Scientist: The binder, an antibody Fv, covers a patch of helix, strand and loop on bacterial phosphoribosyl-AMP cyclohydrolase.

The target is MSSAALEPAIAERLKRNADGLVAAVVQDATTGDVLMQAWMNDEALALTLATRKGTYWSRSRQQLWVKGETSGHTQEVVEARLDCDGDTVLLKVNQTGAACHTGTTTCFDSDRLL

The starting design is VH: QVQLQQSGPELEKPGASVKISCKASGYSLANANINWVKQSHGKSLEWIGLILAAVDYISYNQKFRGKATLTVDKSSSTAYMDLLSLTSEDSAVYFCARVGEEPEGEEYWGSGTPVTVSS VL: DIELTQSPAIMSASPGEKVTMTCSASSSVRYVHWYQQKSGTSPKRWIYDTSKLASGVPGRFSGSGSGNSYSLTISSVEAEDDATYYCQQIKNNVSTFGSGTKVEIK

Structure prediction before any mutation:
Amino acid sequence: MSSAALEPAIAERLKRNADGLVAAVVQDATTGDVLMQAWMNDEALALTLATRKGTYWSRSRQQLWVKGETSGHTQEVVEARLDCDGDTVLLKVNQTGAACHTGTTTCFDSDRLL
Amino acid sequence: QVQLQQSGPELEKPGASVKISCKASGYSLANANINWVKQSHGKSLEWIGLILAAVDYISYNQKFRGKATLTVDKSSSTAYMDLLSLTSEDSAVYFCARVGEEPEGEEYWGSGTPVTVSS
Amino acid sequence: DIELTQSPAIMSASPGEKVTMTCSASSSVRYVHWYQQKSGTSPKRWIYDTSKLASGVPGRFSGSGSGNSYSLTISSVEAEDDATYYCQQIKNNVSTFGSGTKVEIK
Repeated sequence: MSSAALEPAIAERLKRNADGLVAAVVQDATTGDVLMQAWMNDEALALTLATRKGTYWSRSRQQLWVKGETSGHTQEVVEARLDCDGDTVLLKVNQTGAACHTGTTTCFDSDRLL
Repeated sequence: QVQLQQSGPELEKPGASVKISCKASGYSLANANINWVKQSHGKSLEWIGLILAAVDYISYNQKFRGKATLTVDKSSSTAYMDLLSLTSEDSAVYFCARVGEEPEGEEYWGSGTPVTVSS
Repeated sequence: DIELTQSPAIMSASPGEKVTMTCSASSSVRYVHWYQQKSGTSPKRWIYDTSKLASGVPGRFSGSGSGNSYSLTISSVEAEDDATYYCQQIKNNVSTFGSGTKVEIK
């Protein structure tokens, strides 16, 4: 048994999608840049809040993952907020290195639609 | 390049315990998702569990609860698996594997640690 | 737990032949991953997310499927494809592997 429990007061405010997930928007605490978007189940959110390490749920791997475990480009969470509908968590982080696996500062740097 | 080095072959008696090590060359395991897998001779792969040491998270296959214990020593950057109360059914090759954060990212596997439990 | 049944257990093929192997899940899964293991070596992830090739995997390999039924196809086998192929699924941080399909190249 090694899962973290999400506080009931937080858990009851979440509006989870059909897969039991909420979105996470990750923002650089210094620059204000939106770095990436990922998904969280209750365990991912609980671990993130308890450890201040950006911890997410992989839909394809169906497993928890910690940002930067491969690259060393880690995230120290300094602030976490829930949006008004409860379906999105905002994480403000001190980002080490590039946030995107492609090497760019953010995952939104490469493909402009407008 | 990341390589996972595993401890060498073990020959043990029934009832003994064994500790298998798995160490990365070229980076720290402190943030890694390390999986452990059993492969018995002539049989498929069996997933034992994973450890995500950065957040003190461990998930076990229920079949291996009480049999296997997963740890990481962050100071030596070494992952361990302890197998307890060995029987002949524990004779197998045991692999560690690092699973990356990105689906397209690389997985690295150790070369395997053979464990033989005498009958 | 979800059981993965692979078929056939063993097959033989000559170079240039097309081969297809299947992985059947006891209940619906989101993705299946495939691993290649050659004798005396550790497994290597070969196909992930059902249809995406891992780095360095030759283009003659493909994966497909959904729900309970998945397949791995080699469009034109080569001698280096002689190996055992395992399917895998993961649900709620728990992984299951299939029984394996051994491909022998003659």

H: and L: mark the heavy and light chains, each numbered sequentially, and unprefixed residues are the target's. What kind of evidence do we have?

Colleague: Every structure and binding outcome here is computed, not measured. Each trial is compared with the template, the best design so far.

Scientist: We begin with H:A54V and L:I90S. H:Ala54 touches Val66 and hydrogen-bonds to Lys53 through its backbone, while L:Ile90 lies against Arg61, Gln62 and Gln63. What happens?

Colleague: The modelled interface holds level, so the template stays. H:Val54 trades the hydrogen bond for packing on Lys53, and L:Ser90 bonds to Arg61's backbone. Gains and losses may cancel.

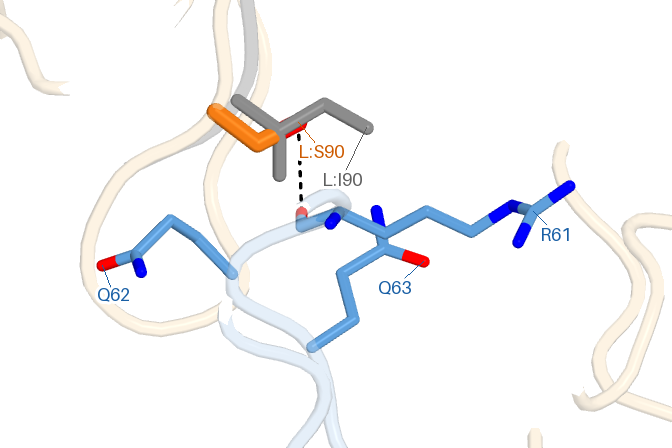
L:I90S beside Arg61, Gln62 and Gln63, with the old side chain gray, the new one orange and target residues blue. Dashes in these pictures mark polar contacts in a single prediction; a bond that most other predictions lack is treated as absent in the text.

Scientist: How about H:L52Y with H:G105Q? H:Leu52 rests on Leu64 and Val66, and H:Gly105 grazes Arg61.

Colleague: That underperforms badly in silico, with no reliable placement on the target. Tyrosine may crowd the hydrophobic patch, though either mutation could be responsible.

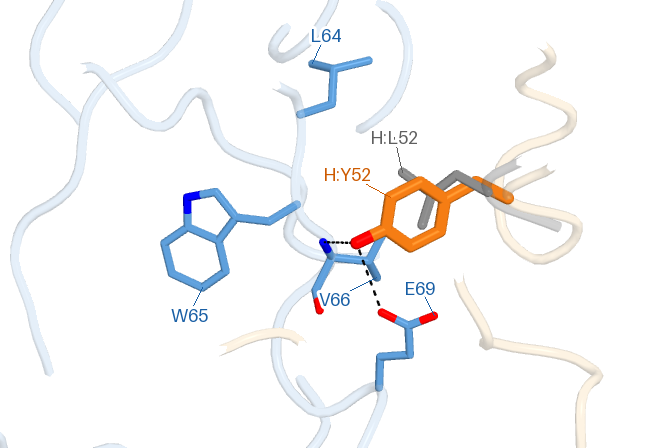
H:L52Y near Leu64, Trp65 and Val66.

Scientist: And L:D49M, L:I90Y and L:N93K? L:Asp49 hydrogen-bonds to Ser60, L:Ile90 contacts Arg61 through Gln63, and L:Asn93 touches Trp57 and bonds to the Gln62 and Leu64 backbones.

Colleague: They tie with the template in silico. L:Met49 meets Arg59 and Ser60, L:Tyr90 takes over Trp57, and L:Lys93 reaches Glu43. The new packing perhaps offsets the lost hydrogen bonds.

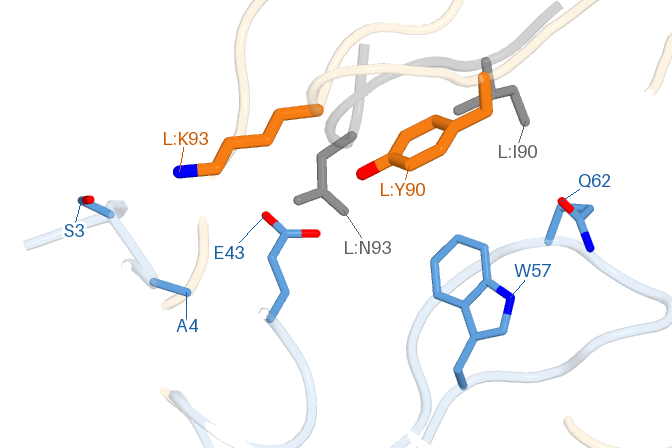
L:N93K and L:I90Y near Glu43, Trp57 and Gln62, with the old binder laid onto the new pose.

Scientist: Next come H:V55H, H:P103W and H:E107Q. H:Val55 nestles among Leu47, Thr51, Lys53 and Val66, H:Pro103 skims Ser60 and Arg61, and H:Glu107 forms a salt bridge with Arg61.

Colleague: The modelled interface deteriorates sharply, and no trustworthy arrangement emerges. Histidine may fit valine's niche poorly, but tryptophan's bulk or the removed charge could also matter.

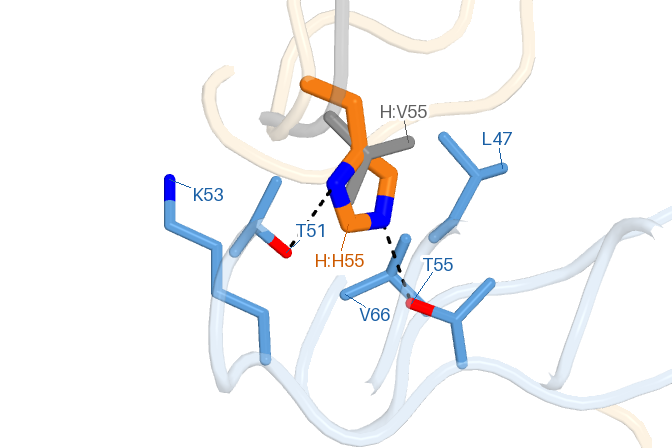
H:V55H among Leu47, Thr51, Lys53 and Val66.

Scientist: What of H:A54I, H:Y57L and L:K91H? H:Ala54 meets Lys53 and Val66, H:Tyr57 spans Ser2, Ser3, Glu43, Leu47 and Leu64, and L:Lys91 brushes Gln62.

Colleague: This variant underperforms heavily in silico, and its position is uncertain. One possibility is that leucine cannot cover the surface the aromatic ring does.

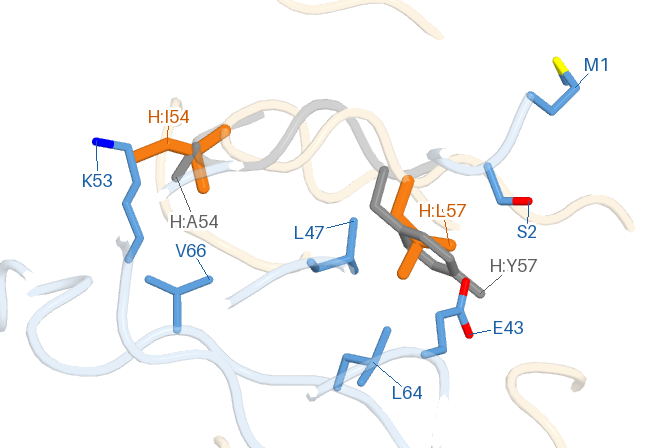
H:Y57L and H:A54I near Glu43, Leu47, Lys53, Leu64 and Val66.

Scientist: Now take H:N31L and L:R30N. H:Asn31 touches Glu69, and L:Arg30 makes a salt bridge with Asp19.

Colleague: The modelled interface improves, and both mutations enter the template. H:Leu31 makes no lasting contact and L:Asn30 hardly reaches Asp19, but H:Glu101 gains hydrogen bonds to Thr70. The benefit may be indirect, and neither mutation alone can be credited.

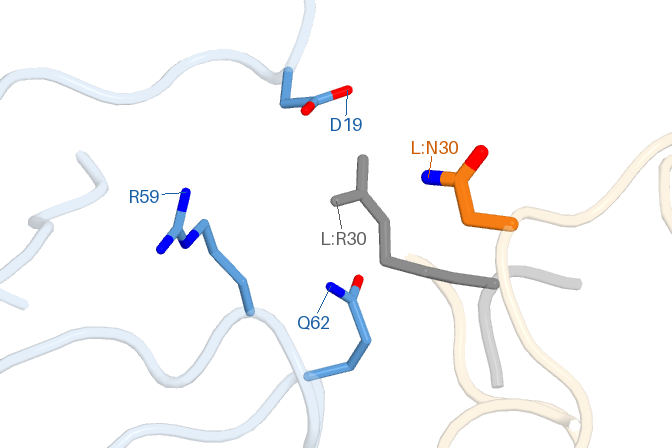
L:R30N near Asp19, Arg59 and Gln62.

Scientist: What follows from H:S28G, H:L52N and L:D49L? H:Ser28 grazes Thr70, H:Leu52 covers Leu64 and Val66, and L:Asp49 rests against Ser60.

Colleague: The modelled interface deteriorates severely, leaving no dependable complex. Polar asparagine plausibly suits those hydrophobic partners poorly, though it isn't tested alone.

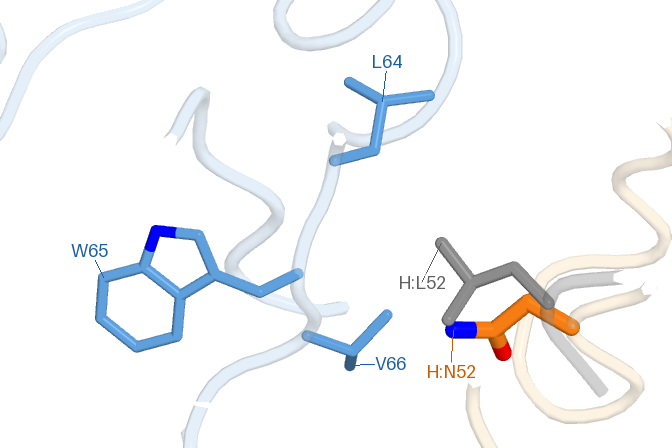
H:L52N beside Leu64, Trp65 and Val66.

Scientist: Suppose we pair H:A54I with L:Y48F. H:Ala54 bonds to Lys53 and touches Val66 and Glu69, while the framework's L:Tyr48 has no regular partner.

Colleague: The pair underperforms in silico. L:Phe48 stays out of contact. H:Ile54 packs on Lys53 and Val66 without the hydrogen bond, and H:Leu52 loses Val66. The variant with H:Val54 also lacks that bond yet holds level, so isoleucine's extra bulk is a likelier cause.

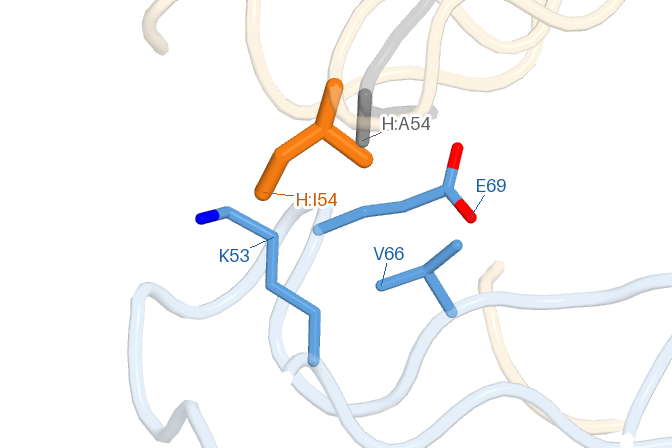
H:A54I beside Lys53, Val66 and Glu69.

Scientist: And H:I58T with L:I90V? H:Ile58 skims Met1 and Ser2, and L:Ile90 now leans on Gln62.

Colleague: The modelled interface is essentially unchanged, so neither is kept. H:Thr58 grazes Ser2, and L:Val90 touches Gln62 and Gln63. Both keep a branched shape, which may explain the tolerance.

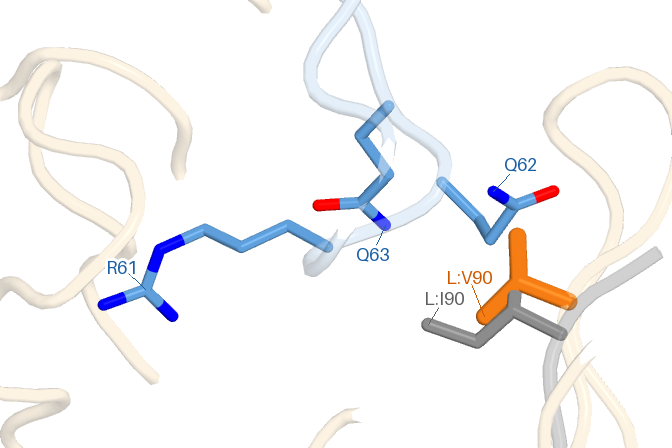
L:I90V beside Arg61, Gln62 and Gln63.

Scientist: Consider H:L52H, H:V55P and H:Y57S. The old residues together cover Leu47, Thr51, Lys53, Leu64 and Val66, and H:Tyr57 hydrogen-bonds to Glu43.

Colleague: In silico, this underperforms by a wide margin, with no credible docking. Much of the loop's hydrophobic packing is probably lost, and proline may distort its backbone.

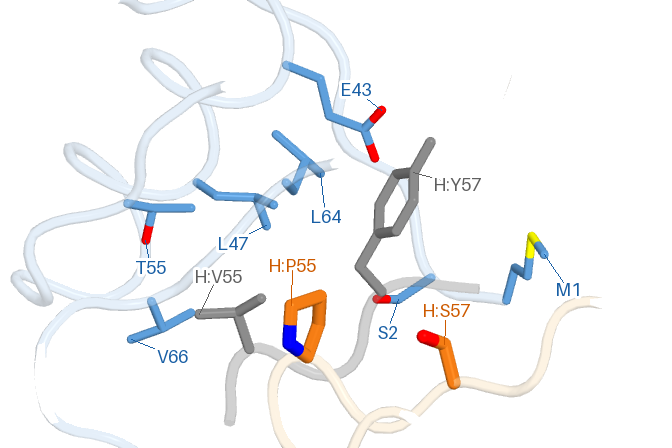
H:V55P and H:Y57S near Glu43, Leu47, Leu64 and Val66.

Scientist: How do H:V55Q, H:V99E and L:D49H fare? H:Val55 occupies its niche by Leu47 and Val66, H:Val99 brushes Arg61 and Gln63, and L:Asp49 touches Ser60.

Colleague: The modelled interface deteriorates steeply, and the binder's location is unresolved. Replacing small hydrophobic side chains with polar or charged ones may be costly here.

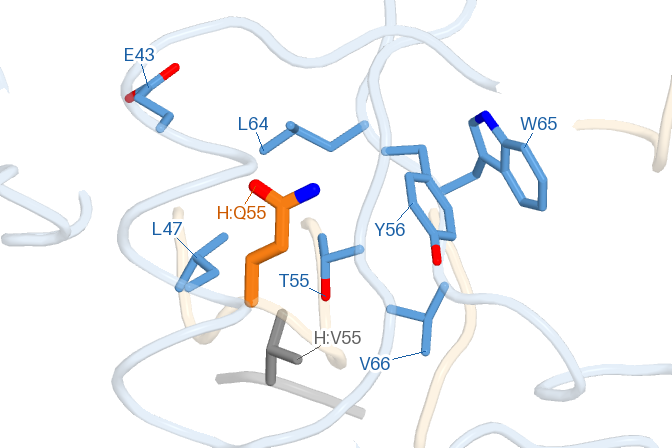
H:V55Q near Leu47, Leu64 and Val66, with the variant laid onto the template's pose.

Scientist: What about H:Y57N with L:D49H? H:Tyr57 bonds to Glu43 and lies across Leu47 and Leu64, and L:Asp49 meets Ser60.

Colleague: It underperforms markedly in silico. H:Asn57 keeps the Glu43 bond and Leu47 contact but loses Leu64, while L:His49 still touches Ser60. That suggests the ring's packing matters, although histidine may share the blame.

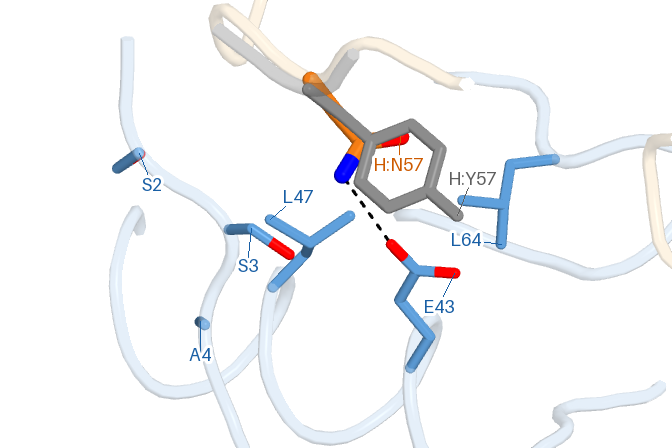
H:Y57N near Glu43, Leu47 and Leu64.

Scientist: Then there are H:N35D and H:V55I. H:Asn35 hydrogen-bonds to Gln63, and H:Val55 contacts Leu47, Thr51, Lys53 and Val66.

Colleague: The modelled interface deteriorates greatly. H:Asp35 only grazes Gln63, and H:Ile55 loses Lys53. The niche may be too tight for isoleucine, or the new charge may be poorly accommodated.

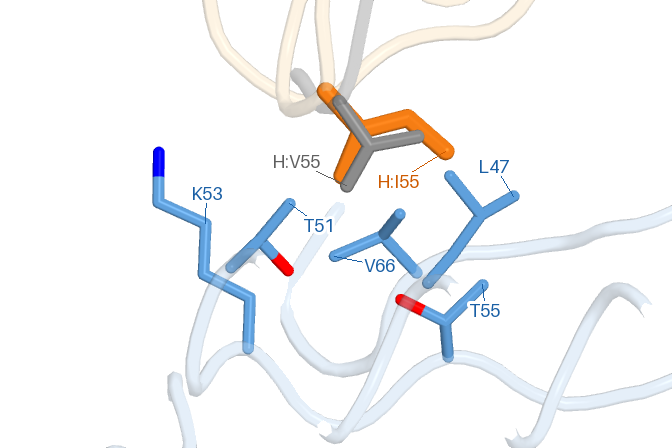
H:V55I among Leu47, Thr51, Lys53 and Val66.

Scientist: And H:N33Q, H:D56G and L:I90V? H:Asn33 bonds to Leu64's backbone, H:Asp56 has no consistent partner, and L:Ile90 touches Gln62.

Colleague: This combination outperforms in silico and becomes the template. H:Gln33 loses that bond, H:Gly56 makes no steady contact, and L:Val90 shifts to Gln63. Elsewhere, L:Asn30 bonds to the Arg59 and Ser60 backbones and H:Pro103 meets Arg61, though H:Leu52 and H:Ala54 leave Val66. The binder may be reseating. The earlier trial with L:I90V was neutral, hinting that the heavy-chain mutations contribute.

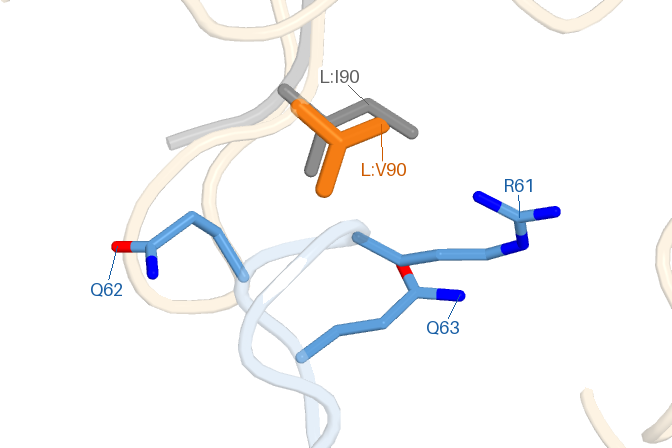
L:I90V beside Arg61, Gln62 and Gln63, with the old binder laid onto the new pose.

Scientist: What do H:A32L and L:N92E do? H:Ala32 skims Glu69 and Thr70, and L:Asn92 pairs with Gln62 backbone to backbone.

Colleague: The modelled interface deteriorates. H:Leu32 packs against Glu69 and L:Glu92 keeps the pairing, so the contacts don't explain the decline.

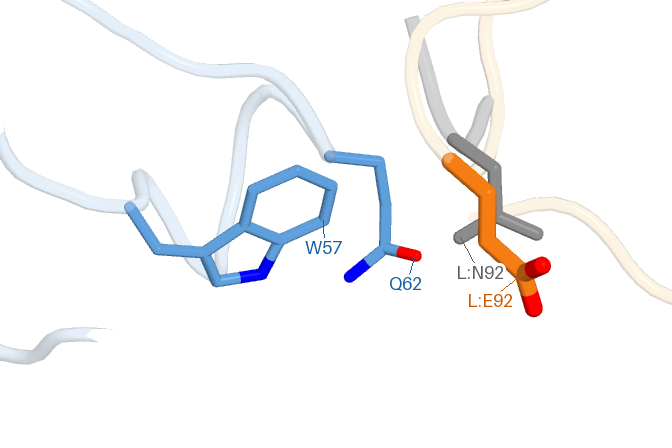
L:N92E near Trp57 and Gln62.

Scientist: And H:L52V with H:E101D? H:Leu52 rests on Leu64, and H:Glu101 bonds to the backbone of Gly68, Glu69 and Thr70.

Colleague: They underperform substantially in silico. H:Asp101 keeps those bonds and adds contacts, but H:Val52 loses Leu64, and the L:Asn30 bonds and H:Pro103 packing disappear. Shorter side chains may pull the binder out of position.

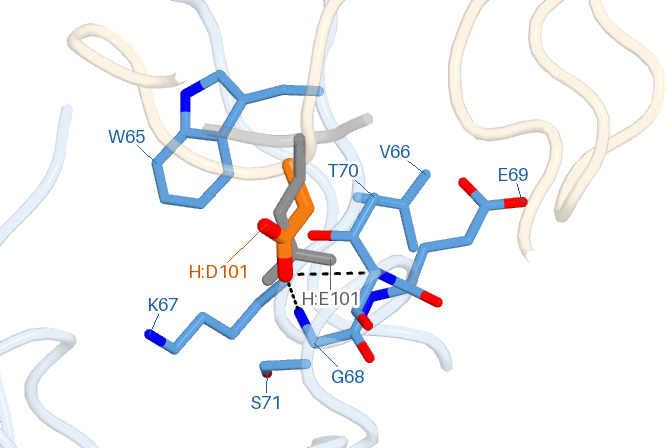
H:E101D beside Gly68, Glu69 and Thr70.

Scientist: Which design is best overall?

Colleague: The one carrying H:N31L, H:N33Q, H:D56G, L:R30N and L:I90V. It far outperforms the start in silico, with a confidently predicted interface.

Its sequence is VH: QVQLQQSGPELEKPGASVKISCKASGYSLALAQINWVKQSHGKSLEWIGLILAAVGYISYNQKFRGKATLTVDKSSSTAYMDLLSLTSEDSAVYFCARVGEEPEGEEYWGSGTPVTVSS VL: DIELTQSPAIMSASPGEKVTMTCSASSSVNYVHWYQQKSGTSPKRWIYDTSKLASGVPGRFSGSGSGNSYSLTISSVEAEDDATYYCQQVKNNVSTFGSGTKVEIK

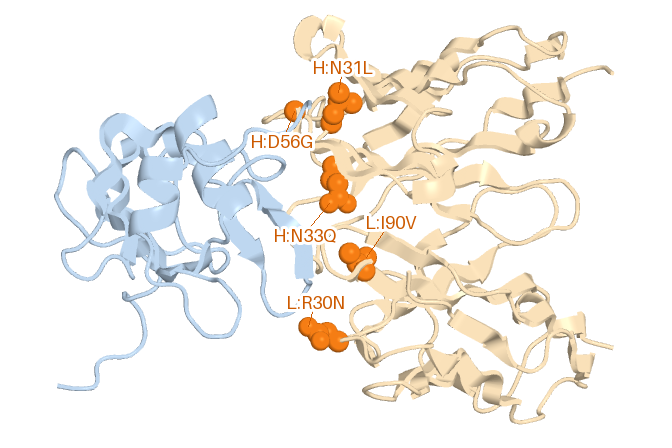
The final complex, with the target pale blue, the binder pale orange and side chains differing from the start as orange spheres.

Scientist: So what does this target want from a binder?

Colleague: The predictions favor a hydrophobic second heavy-chain loop over Leu47, Leu64 and Val66: leucine's reach at H:52, compact valine at H:55, aromatic tyrosine at H:57, and a small residue at H:54, near Lys53.

Around that core, they favor polar groups meeting exposed target backbone: H:Glu101 at Gly68 through Thr70, L:Asn30 at Arg59 and Ser60, and the L:Asn92 and L:Asn93 backbones at Gln62. L:Tyr31 and L:Asp49 engage Arg61, while L:90 accepts varied side chains.

They disfavor enlarging, shrinking or adding polarity to H:Leu52, H:Val55 and H:Tyr57. Every variant altering those residues fares far worse in silico, though each also carries other mutations, so individual blame remains an inference.